# Walking through a nanobody design against an anti-sigma factor antagonist

The target, an anti-sigma factor antagonist from *Polymorphospora rubra* (possibly one domain of it): MTFSTFNDLASLDALTLTWVTVGDGRVVLSVTGEVDIATSGELDRTLANVLHRPSVHRIEVDLAGLRFLDASGILALLRGSDRARRRGCQLLLTNVTPGVRRVLQITGASSVLGLGDGR

The starting binder, a 125-residue nanobody: QVQLVESGGGSVQAGGSLRLSCVASGDISSIAGLGWFRQAPGKEREGVAALRTSSGSTYYADSVKGRFTVSLDNAKNTVYLQMNSLKPEDTALYYCAAADFYFGGLLLETLVDYWGQGTQVTVSA

Predicted starting complex, target first:
Amino acid sequence: MTFSTFNDLASLDALTLTWVTVGDGRVVLSVTGEVDIATSGELDRTLANVLHRPSVHRIEVDLAGLRFLDASGILALLRGSDRARRRGCQLLLTNVTPGVRRVLQITGASSVLGLGDGR
Amino acid sequence: QVQLVESGGGSVQAGGSLRLSCVASGDISSIAGLGWFRQAPGKEREGVAALRTSSGSTYYADSVKGRFTVSLDNAKNTVYLQMNSLKPEDTALYYCAAADFYFGGLLLETLVDYWGQGTQVTVSA
């Protein structure tokens, strides 16, 4: 009886990253699950790999499926943003829930990640 | 759709113990954080204890650390709050809370997606 239960680790991937090219140098990277010290390296590596592809000009990081984010995950996003800026590539966060937005504001990452508080 | 039902509240004398239970039902596989809040009369609701479902990590308010223990029985979809060495200032309505997104530490009230109806704990001197 392995039904709807809290967090069955045997049945859930901790982090799932998928990305697709959507035309004209645009990539959508979908982030599903949990980004913590155990998984943030995978996010960091994936962002670096996408940014090394020829002709990528814009990466949209879709956070609709994000369930957990700690400081290591915020750092991976910040490193990805810095890499994108150095390449002249735009990195945007999409589908940012109110909870994720508030955490990025509290940690001071929101302006760097382009979330703007109306400024 | 997640429903949370608390039980186990009651009256005890200072120094006593109570165990609160919260049974969860519905689409609970997406829940990343579980916790307990309390609200004393005339005060703001405050976080007491929290648990990250994926790791079992627990967090406590300073006022209850060492006295309260939050735990999860995943087989019963039940989160517990064991309250030992109770004090009159622990008197409050205790709420079970769950969140789809969790940033660790005590749950932030604004991030809570699902609330129970509350169970009263009264500690007399």

The site includes the target's N-terminal segment around Phe6, a loop carrying the acidic Glu34 and Asp36, and a loop from Leu66 to Asp70. Next to that loop lie helical residues, among them Ile74, Gly99, Arg102 and Val103. The nanobody meets this surface with its three binding loops, CDR1 to CDR3, and part of its framework.

All structures and outcomes here are computed predictions, not laboratory measurements. Each round applies one or more swaps to the running best and is compared with it. Swaps always refer to the binder, and numbering is sequential along each chain rather than by an antibody scheme.

## Round 1: G104M

Binder Gly104, in CDR3, only grazes target Phe68. With G104M, the design is about level by the score, and the running best stays. The methionine reaches target Asp70, but a nonpolar chain beside a carboxylate probably has little to offer.

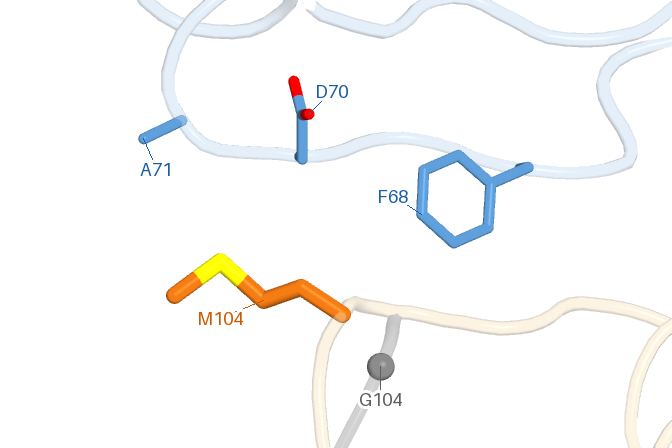
G104M near target Phe68, Asp70 and Ala71, with the old side chain gray, the new one orange and target residues blue. These views use one predicted model apiece and draw its polar contacts as dashes; only those that persist from model to model count as bonds in the text.

## Round 2: I28T/F103I

Binder Ile28, in CDR1, rests against target Ser4, Thr5 and Phe6, while binder Phe103, in CDR3, contacts target Leu69, Asp70, Ile74 and Val103. The variant is inferior by the score and is dropped. The model cannot place it reliably, so there are no new contacts to read. Both swaps shrink a hydrophobic side chain, and either could loosen the fit.

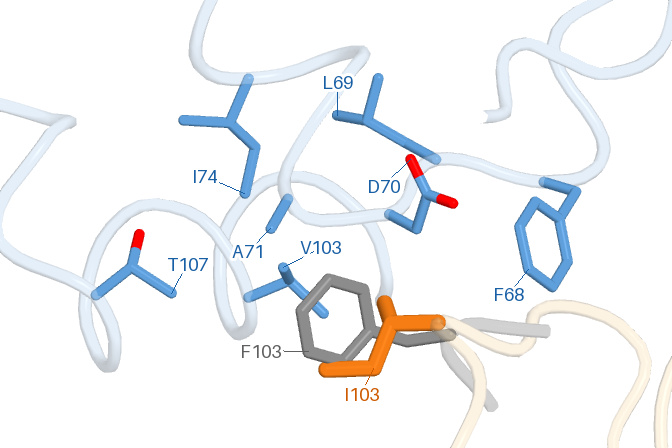
F103I beside target Leu69, Asp70, Ile74 and Val103.

## Round 3: S30G/I31D/L108F

In CDR1, Ser30 brushes target Arg67 and Ile31 leans on target Phe6. In CDR3, Leu108 makes marginal contact with target Ile106. The modelled interaction gets weaker, and the swaps are discarded. The binding geometry is uncertain. Putting a charged aspartate against the Phe6 ring is a plausible cost, though the other swaps may contribute.

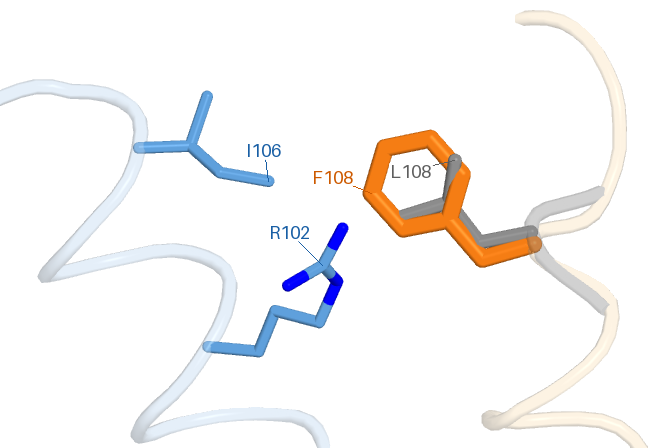
L108F near target Arg102 and Ile106, with the variant laid onto the earlier design's pose.

## Round 4: L34I/R52D/T53G

Binder Leu34 (CDR1) and Thr53 (CDR2) both touch target Phe6. Binder Arg52 (CDR2) forms salt bridges with target Glu34 and Asp36 and lies against target Phe68. This combination is inferior by the score and is set aside. No dependable pose emerges. An aspartate at 52 would face two like charges, and glycine at 53 leaves no side chain for Phe6, so there are at least two suspects.

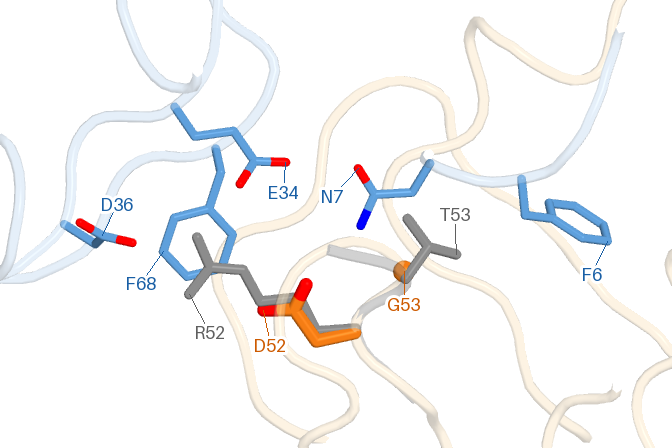
R52D/T53G near target Phe6, Glu34, Asp36 and Phe68, overlaid on the earlier design's pose.

## Round 5: S29D/R52F

Binder Ser29, in CDR1, skims target Ser4, Thr5 and Asn7, and Arg52 holds its two salt bridges. After both swaps the modelled interaction is essentially unchanged, so the starting design remains the running best.

Binder Phe52 lies against target Glu34 and Phe68, while Asp29 stays peripheral. New hydrogen bonds join binder Ser30 to target Arg67, and binder Asn74 and Asn77 to target Thr5. These may offset the lost salt bridges, which are evidently dispensable in this combination.

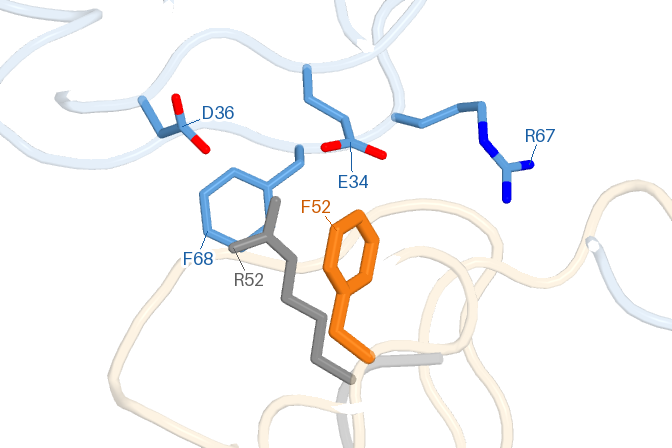
R52F among target Glu34, Asp36, Arg67 and Phe68.

## Round 6: R52Y/Y102N/T110I

Besides Arg52, with its acidic partners, this round changes two CDR3 residues. Tyr102 sits against target Phe68 and makes a backbone-to-backbone hydrogen bond with target Arg67, while Thr110 just reaches target Arg102. The modelled interaction weakens, and nothing is kept. The variant's placement is unreliable. Since an aromatic at 52 is tolerated in round 5, the small, polar asparagine beside Phe68 is a reasonable but unproven suspect.

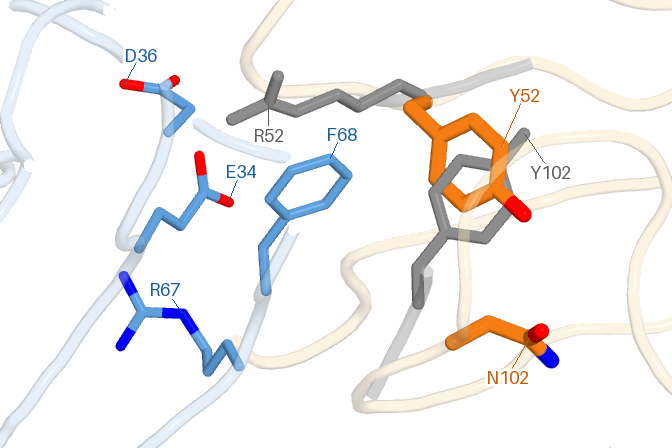
R52Y/Y102N near target Glu34, Asp36, Arg67 and Phe68, superimposed on the earlier design's pose.

## Round 7: S54Q

Binder Ser54, in CDR2, hydrogen-bonds to target Glu34. S54Q is superior by the score and becomes the running best.

The longer glutamine lies against Glu34 instead of bonding to it. Elsewhere, binder Ser30 and Ile31 gain backbone hydrogen bonds to target Arg67, and binder Phe101 reaches target Val103. The lone swap earns the credit, but it may work by shifting how the whole nanobody sits.

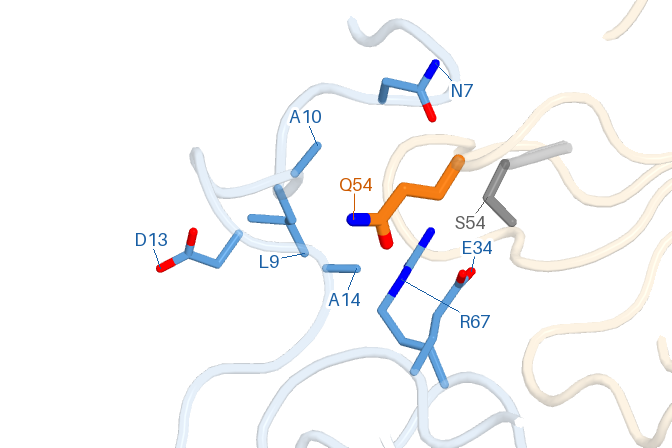
S54Q with target Asp13, Ala14, Glu34 and Arg67 nearby.

## Round 8: I28H/T53L

Binder Ile28 covers target Ser4 to Phe6, and binder Thr53 also meets Phe6. The pair makes the modelled interaction weaker and is not retained.

Both new side chains preserve those contacts, and His28 adds a hydrogen bond to the backbone of target Ser4. However, binder residues 30 and 31 lose their bonds to target Arg67. The bulkier residues may nudge CDR1 out of position, costing more than the local gain.

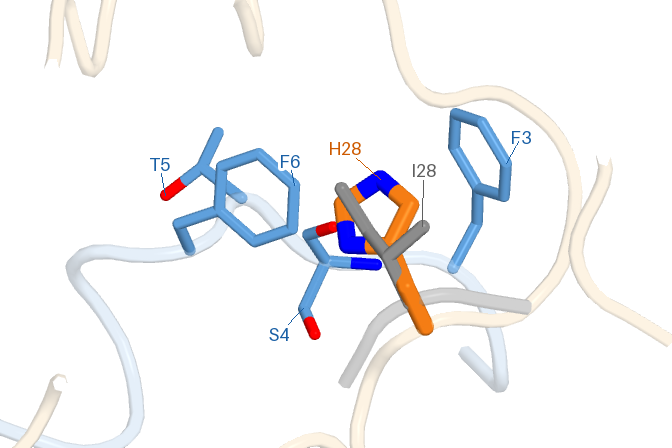
I28H alongside target Phe3, Ser4, Thr5 and Phe6.

## Round 9: R52Y/F101H/L111D

Arg52 still pairs with target Glu34 and Asp36. In CDR3, Phe101 nestles among target residues 66 to 69, Gly99, Val100 and Val103, and Leu111 contacts target Gly99, Arg102 and Val103. The result is far inferior by the score and is rejected. No convincing complex is predicted. Two hydrophobic side chains turn polar or charged over a largely nonpolar patch, which likely matters, although their effects cannot be separated from that of R52Y.

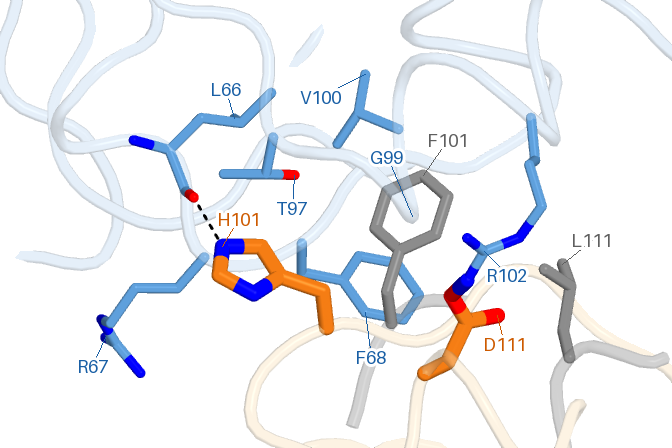
F101H/L111D near target Leu66, Phe68, Gly99, Val100 and Arg102.

## Round 10: S29E/A32M/L111G

In the running best, binder Ser29 touches target Asp8 and bonds through its backbone to target Arg67. Ala32, also in CDR1, abuts Arg67, and Leu111 lies on the target helix at Gly99. The modelled interaction gets much weaker, so the swaps are dropped. Without a trustworthy pose, the cause is open: glutamate could repel Asp8, methionine could crowd Arg67, and glycine leaves the helix uncovered.

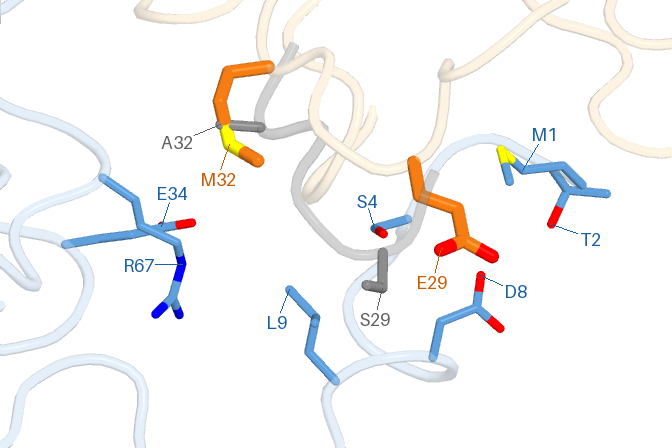
S29E/A32M near target Ser4, Asp8, Glu34 and Arg67.

## Round 11: F103M/L111I

Binder Phe103 spans target Leu69, Asp70, Ile74 and Val103, and binder Leu111 meets target Gly99, Arg102 and Val103. The score shows no real difference, and the running best stands.

Binder Met103 keeps only target Val103, while Ile111 keeps target Gly99 and Arg102. Backbone bonds from binder Ser30 to target Arg67 and from binder Gly104 to target Leu69 also disappear. The contacts do not explain the level result, though both replacements remain hydrophobic.

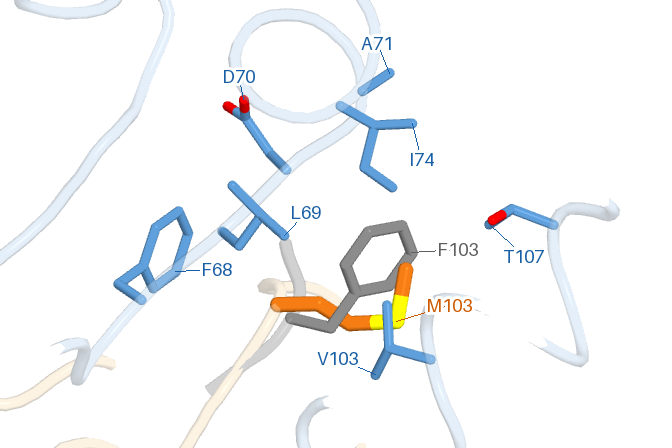
F103M beside target Leu69, Asp70, Ile74 and Val103.

## Round 12: F103W/G104S

Binder Phe103 occupies the same patch by target Leu69 and Ile74, and its neighbor Gly104 pairs its backbone with that of Leu69. The modelled interaction gets stronger, and both swaps enter the running best.

Trp103 keeps the phenylalanine's partners and extends to target Thr107. Ser104 preserves the backbone bond and touches target Asp70. Binder Thr53 and Gln54 gain hydrogen bonds to target Arg67, and Ser29 meets target Phe3, although Ser30 loses its Arg67 bond and Leu111 slips off target Val103. The larger ring plausibly fills the patch better, but neither swap is tested alone.

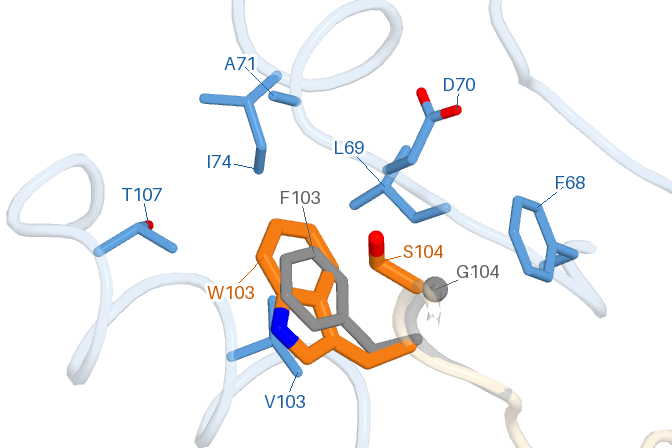
F103W/G104S with target Leu69, Asp70, Ile74, Val103 and Thr107.

## Round 13: I31L/Y102F

Binder Ile31 touches target Phe6 and makes a backbone bond to target Arg67. Binder Tyr102 rests on target Phe68, its backbone now paired with both Arg67 and Leu69. The variant is inferior by the score and goes no further.

Phe102 retains all the tyrosine's contacts. Leu31 still meets Phe6 but loses the Arg67 bond. Binder Ser29 also leaves target Phe3, and binder Asn74 loses a backbone bond with Phe6. The pattern points tentatively to the altered branching at 31.

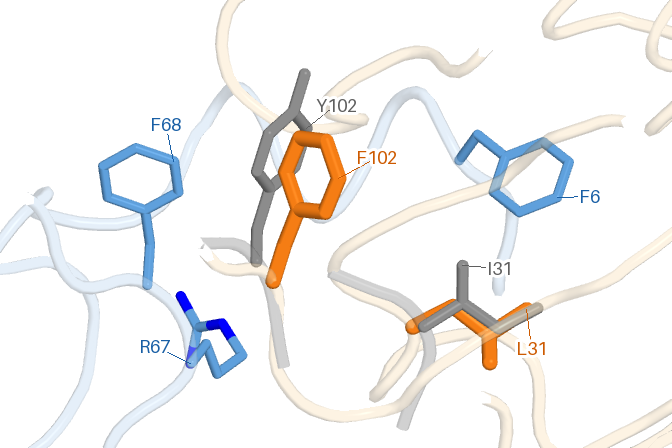
I31L/Y102F near target Phe6, Arg67 and Phe68.

## Round 14: I31T/A32D/R52P

Binder Ile31 and Ala32 sit by target Phe6 and Arg67, and Arg52 bridges the target's acidic pair. Here the modelled interaction becomes much weaker, and the running best is unchanged. The model settles on no clear arrangement. Proline removes the salt bridges and may distort CDR2, while the other swaps add polarity to a close-fitting part of CDR1.

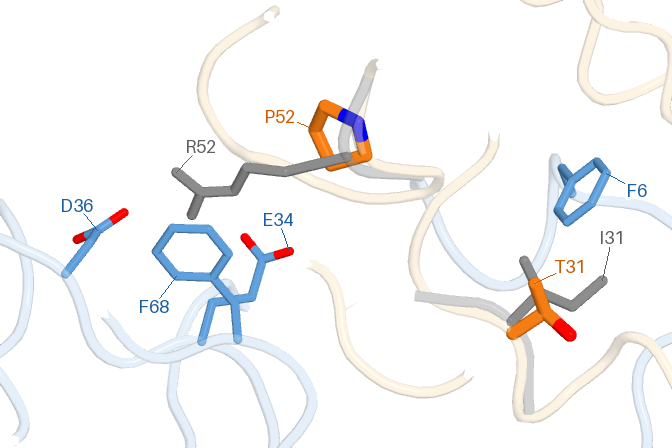
I31T/R52P near target Phe6, Glu34, Asp36 and Phe68, laid onto the earlier design's pose.

## Round 15: Y102R

Binder Tyr102 lies against target Phe68, with backbone bonds to target Arg67 and Leu69. This single swap is far inferior by the score and is discarded.

The arginine keeps all those contacts, so they do not explain the drop. One possibility is that a long, positively charged side chain is unwelcome between the Phe68 ring and positive neighbors such as target Arg67.

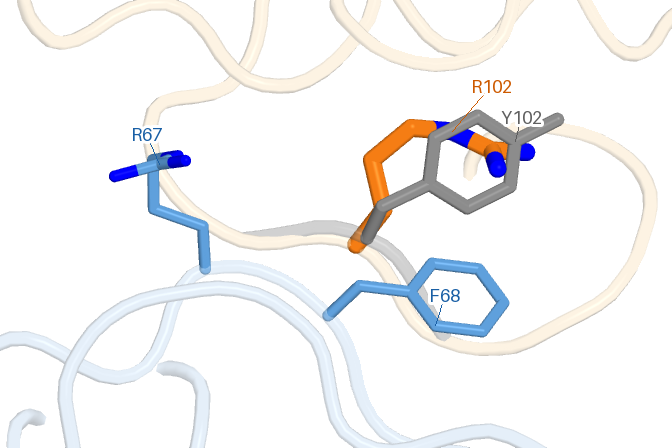
Y102R next to target Arg67 and Phe68.

## Round 16: Y59P/S104T

Binder Tyr59, in CDR2, lightly touches target Phe68. Binder Ser104 bonds to the backbone of target Leu69 and contacts Asp70. The modelled interaction weakens sharply, and neither swap survives. The pose is too uncertain to interpret. Proline may disrupt the nanobody's own strand, or threonine's branch may hinder the backbone pairing. Size alone seems an unlikely cause at 104, given the methionine in round 1.

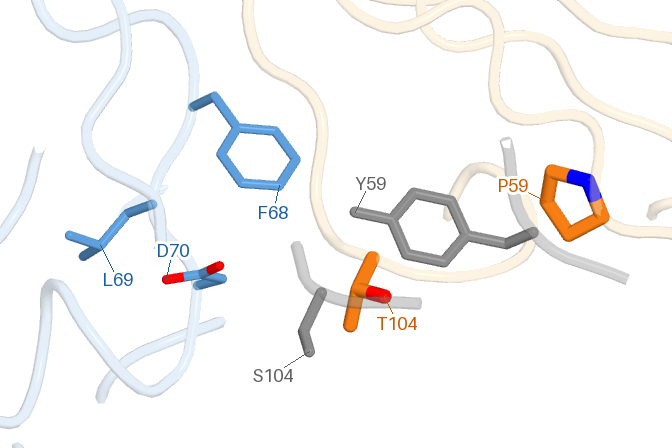
Y59P/S104T near target Phe68, Leu69 and Asp70.

## Round 17: L34I/Y102V/L111F

Binder Leu34 touches target Phe6, Tyr102 lies along target Arg67 to Leu69, and Leu111 meets target Gly99 and Arg102. The trio is superior by the score and becomes the running best.

Ile34 has only faint contact with Phe6. Val102 keeps both backbone bonds and the contact with target Phe68, so a ring is not required there. Phe111 regains target Val103. Binder Gln54 adds a hydrogen bond to the backbone of target Ala14, and Ser55 adds one to target Glu34, while Ser104 leaves target Asp70. Valine's preference for extended backbones and phenylalanine's broader cover may both help, but no swap is isolated.

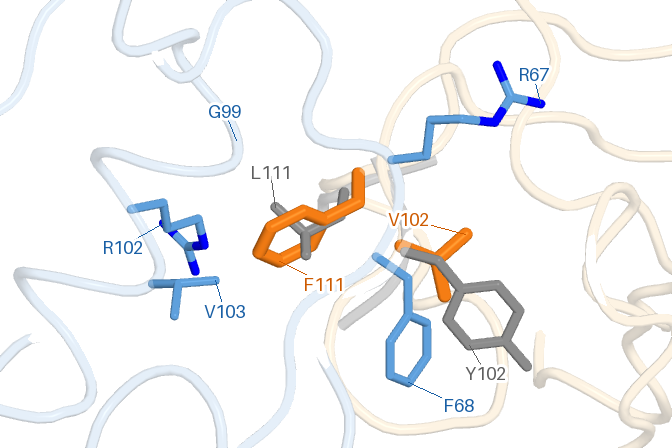
Y102V/L111F with target Arg67, Phe68, Gly99, Arg102 and Val103.

## The resulting design

The overall best comes from round 17 and carries L34I/S54Q/Y102V/F103W/G104S/L111F. It is far superior to the start by the score, and its interface is predicted with confidence.

Its sequence: QVQLVESGGGSVQAGGSLRLSCVASGDISSIAGIGWFRQAPGKEREGVAALRTQSGSTYYADSVKGRFTVSLDNAKNTVYLQMNSLKPEDTALYYCAAADFVWSGLLLETFVDYWGQGTQVTVSA

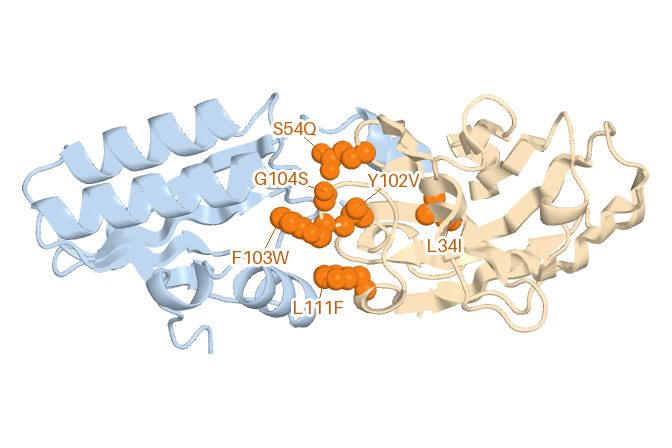
The whole final complex, with the target pale blue, the binder pale orange and side chains that differ from the start as orange spheres.

## What this target wants from a binder

The predictions favor hydrophobic cover from CDR3 over the patch bounded by target Leu69, Ile74, Val100 and Val103. Binder Phe101, Trp103 and Phe111 supply it, although methionine at 103 with isoleucine at 111 is tolerated. Binder positions 102 and 104 pair their backbones with target Arg67 and Leu69, and the favored design has an uncharged, nonpolar valine at 102 and a small serine at 104.

Target Phe6 is a second anchor, enclosed by binder Ala24, Ile28, Ile31, Thr53 and framework residues Leu72, Asn74 and Asn77. The predictions favor preserving that fit, along with CDR1's backbone bonds to target Arg67. In CDR2 they favor glutamine at 54. Arginine at 52 complements target Glu34 and Asp36, though phenylalanine is tolerated there alongside S29D.

The clearest thing to avoid is arginine at binder position 102. More tentatively, because the swaps come in groups, the predictions disfavor polar replacements at 28, 31 and 101, larger side chains at 32, aspartate or glycine at 111, aspartate at 52, and proline in CDR2.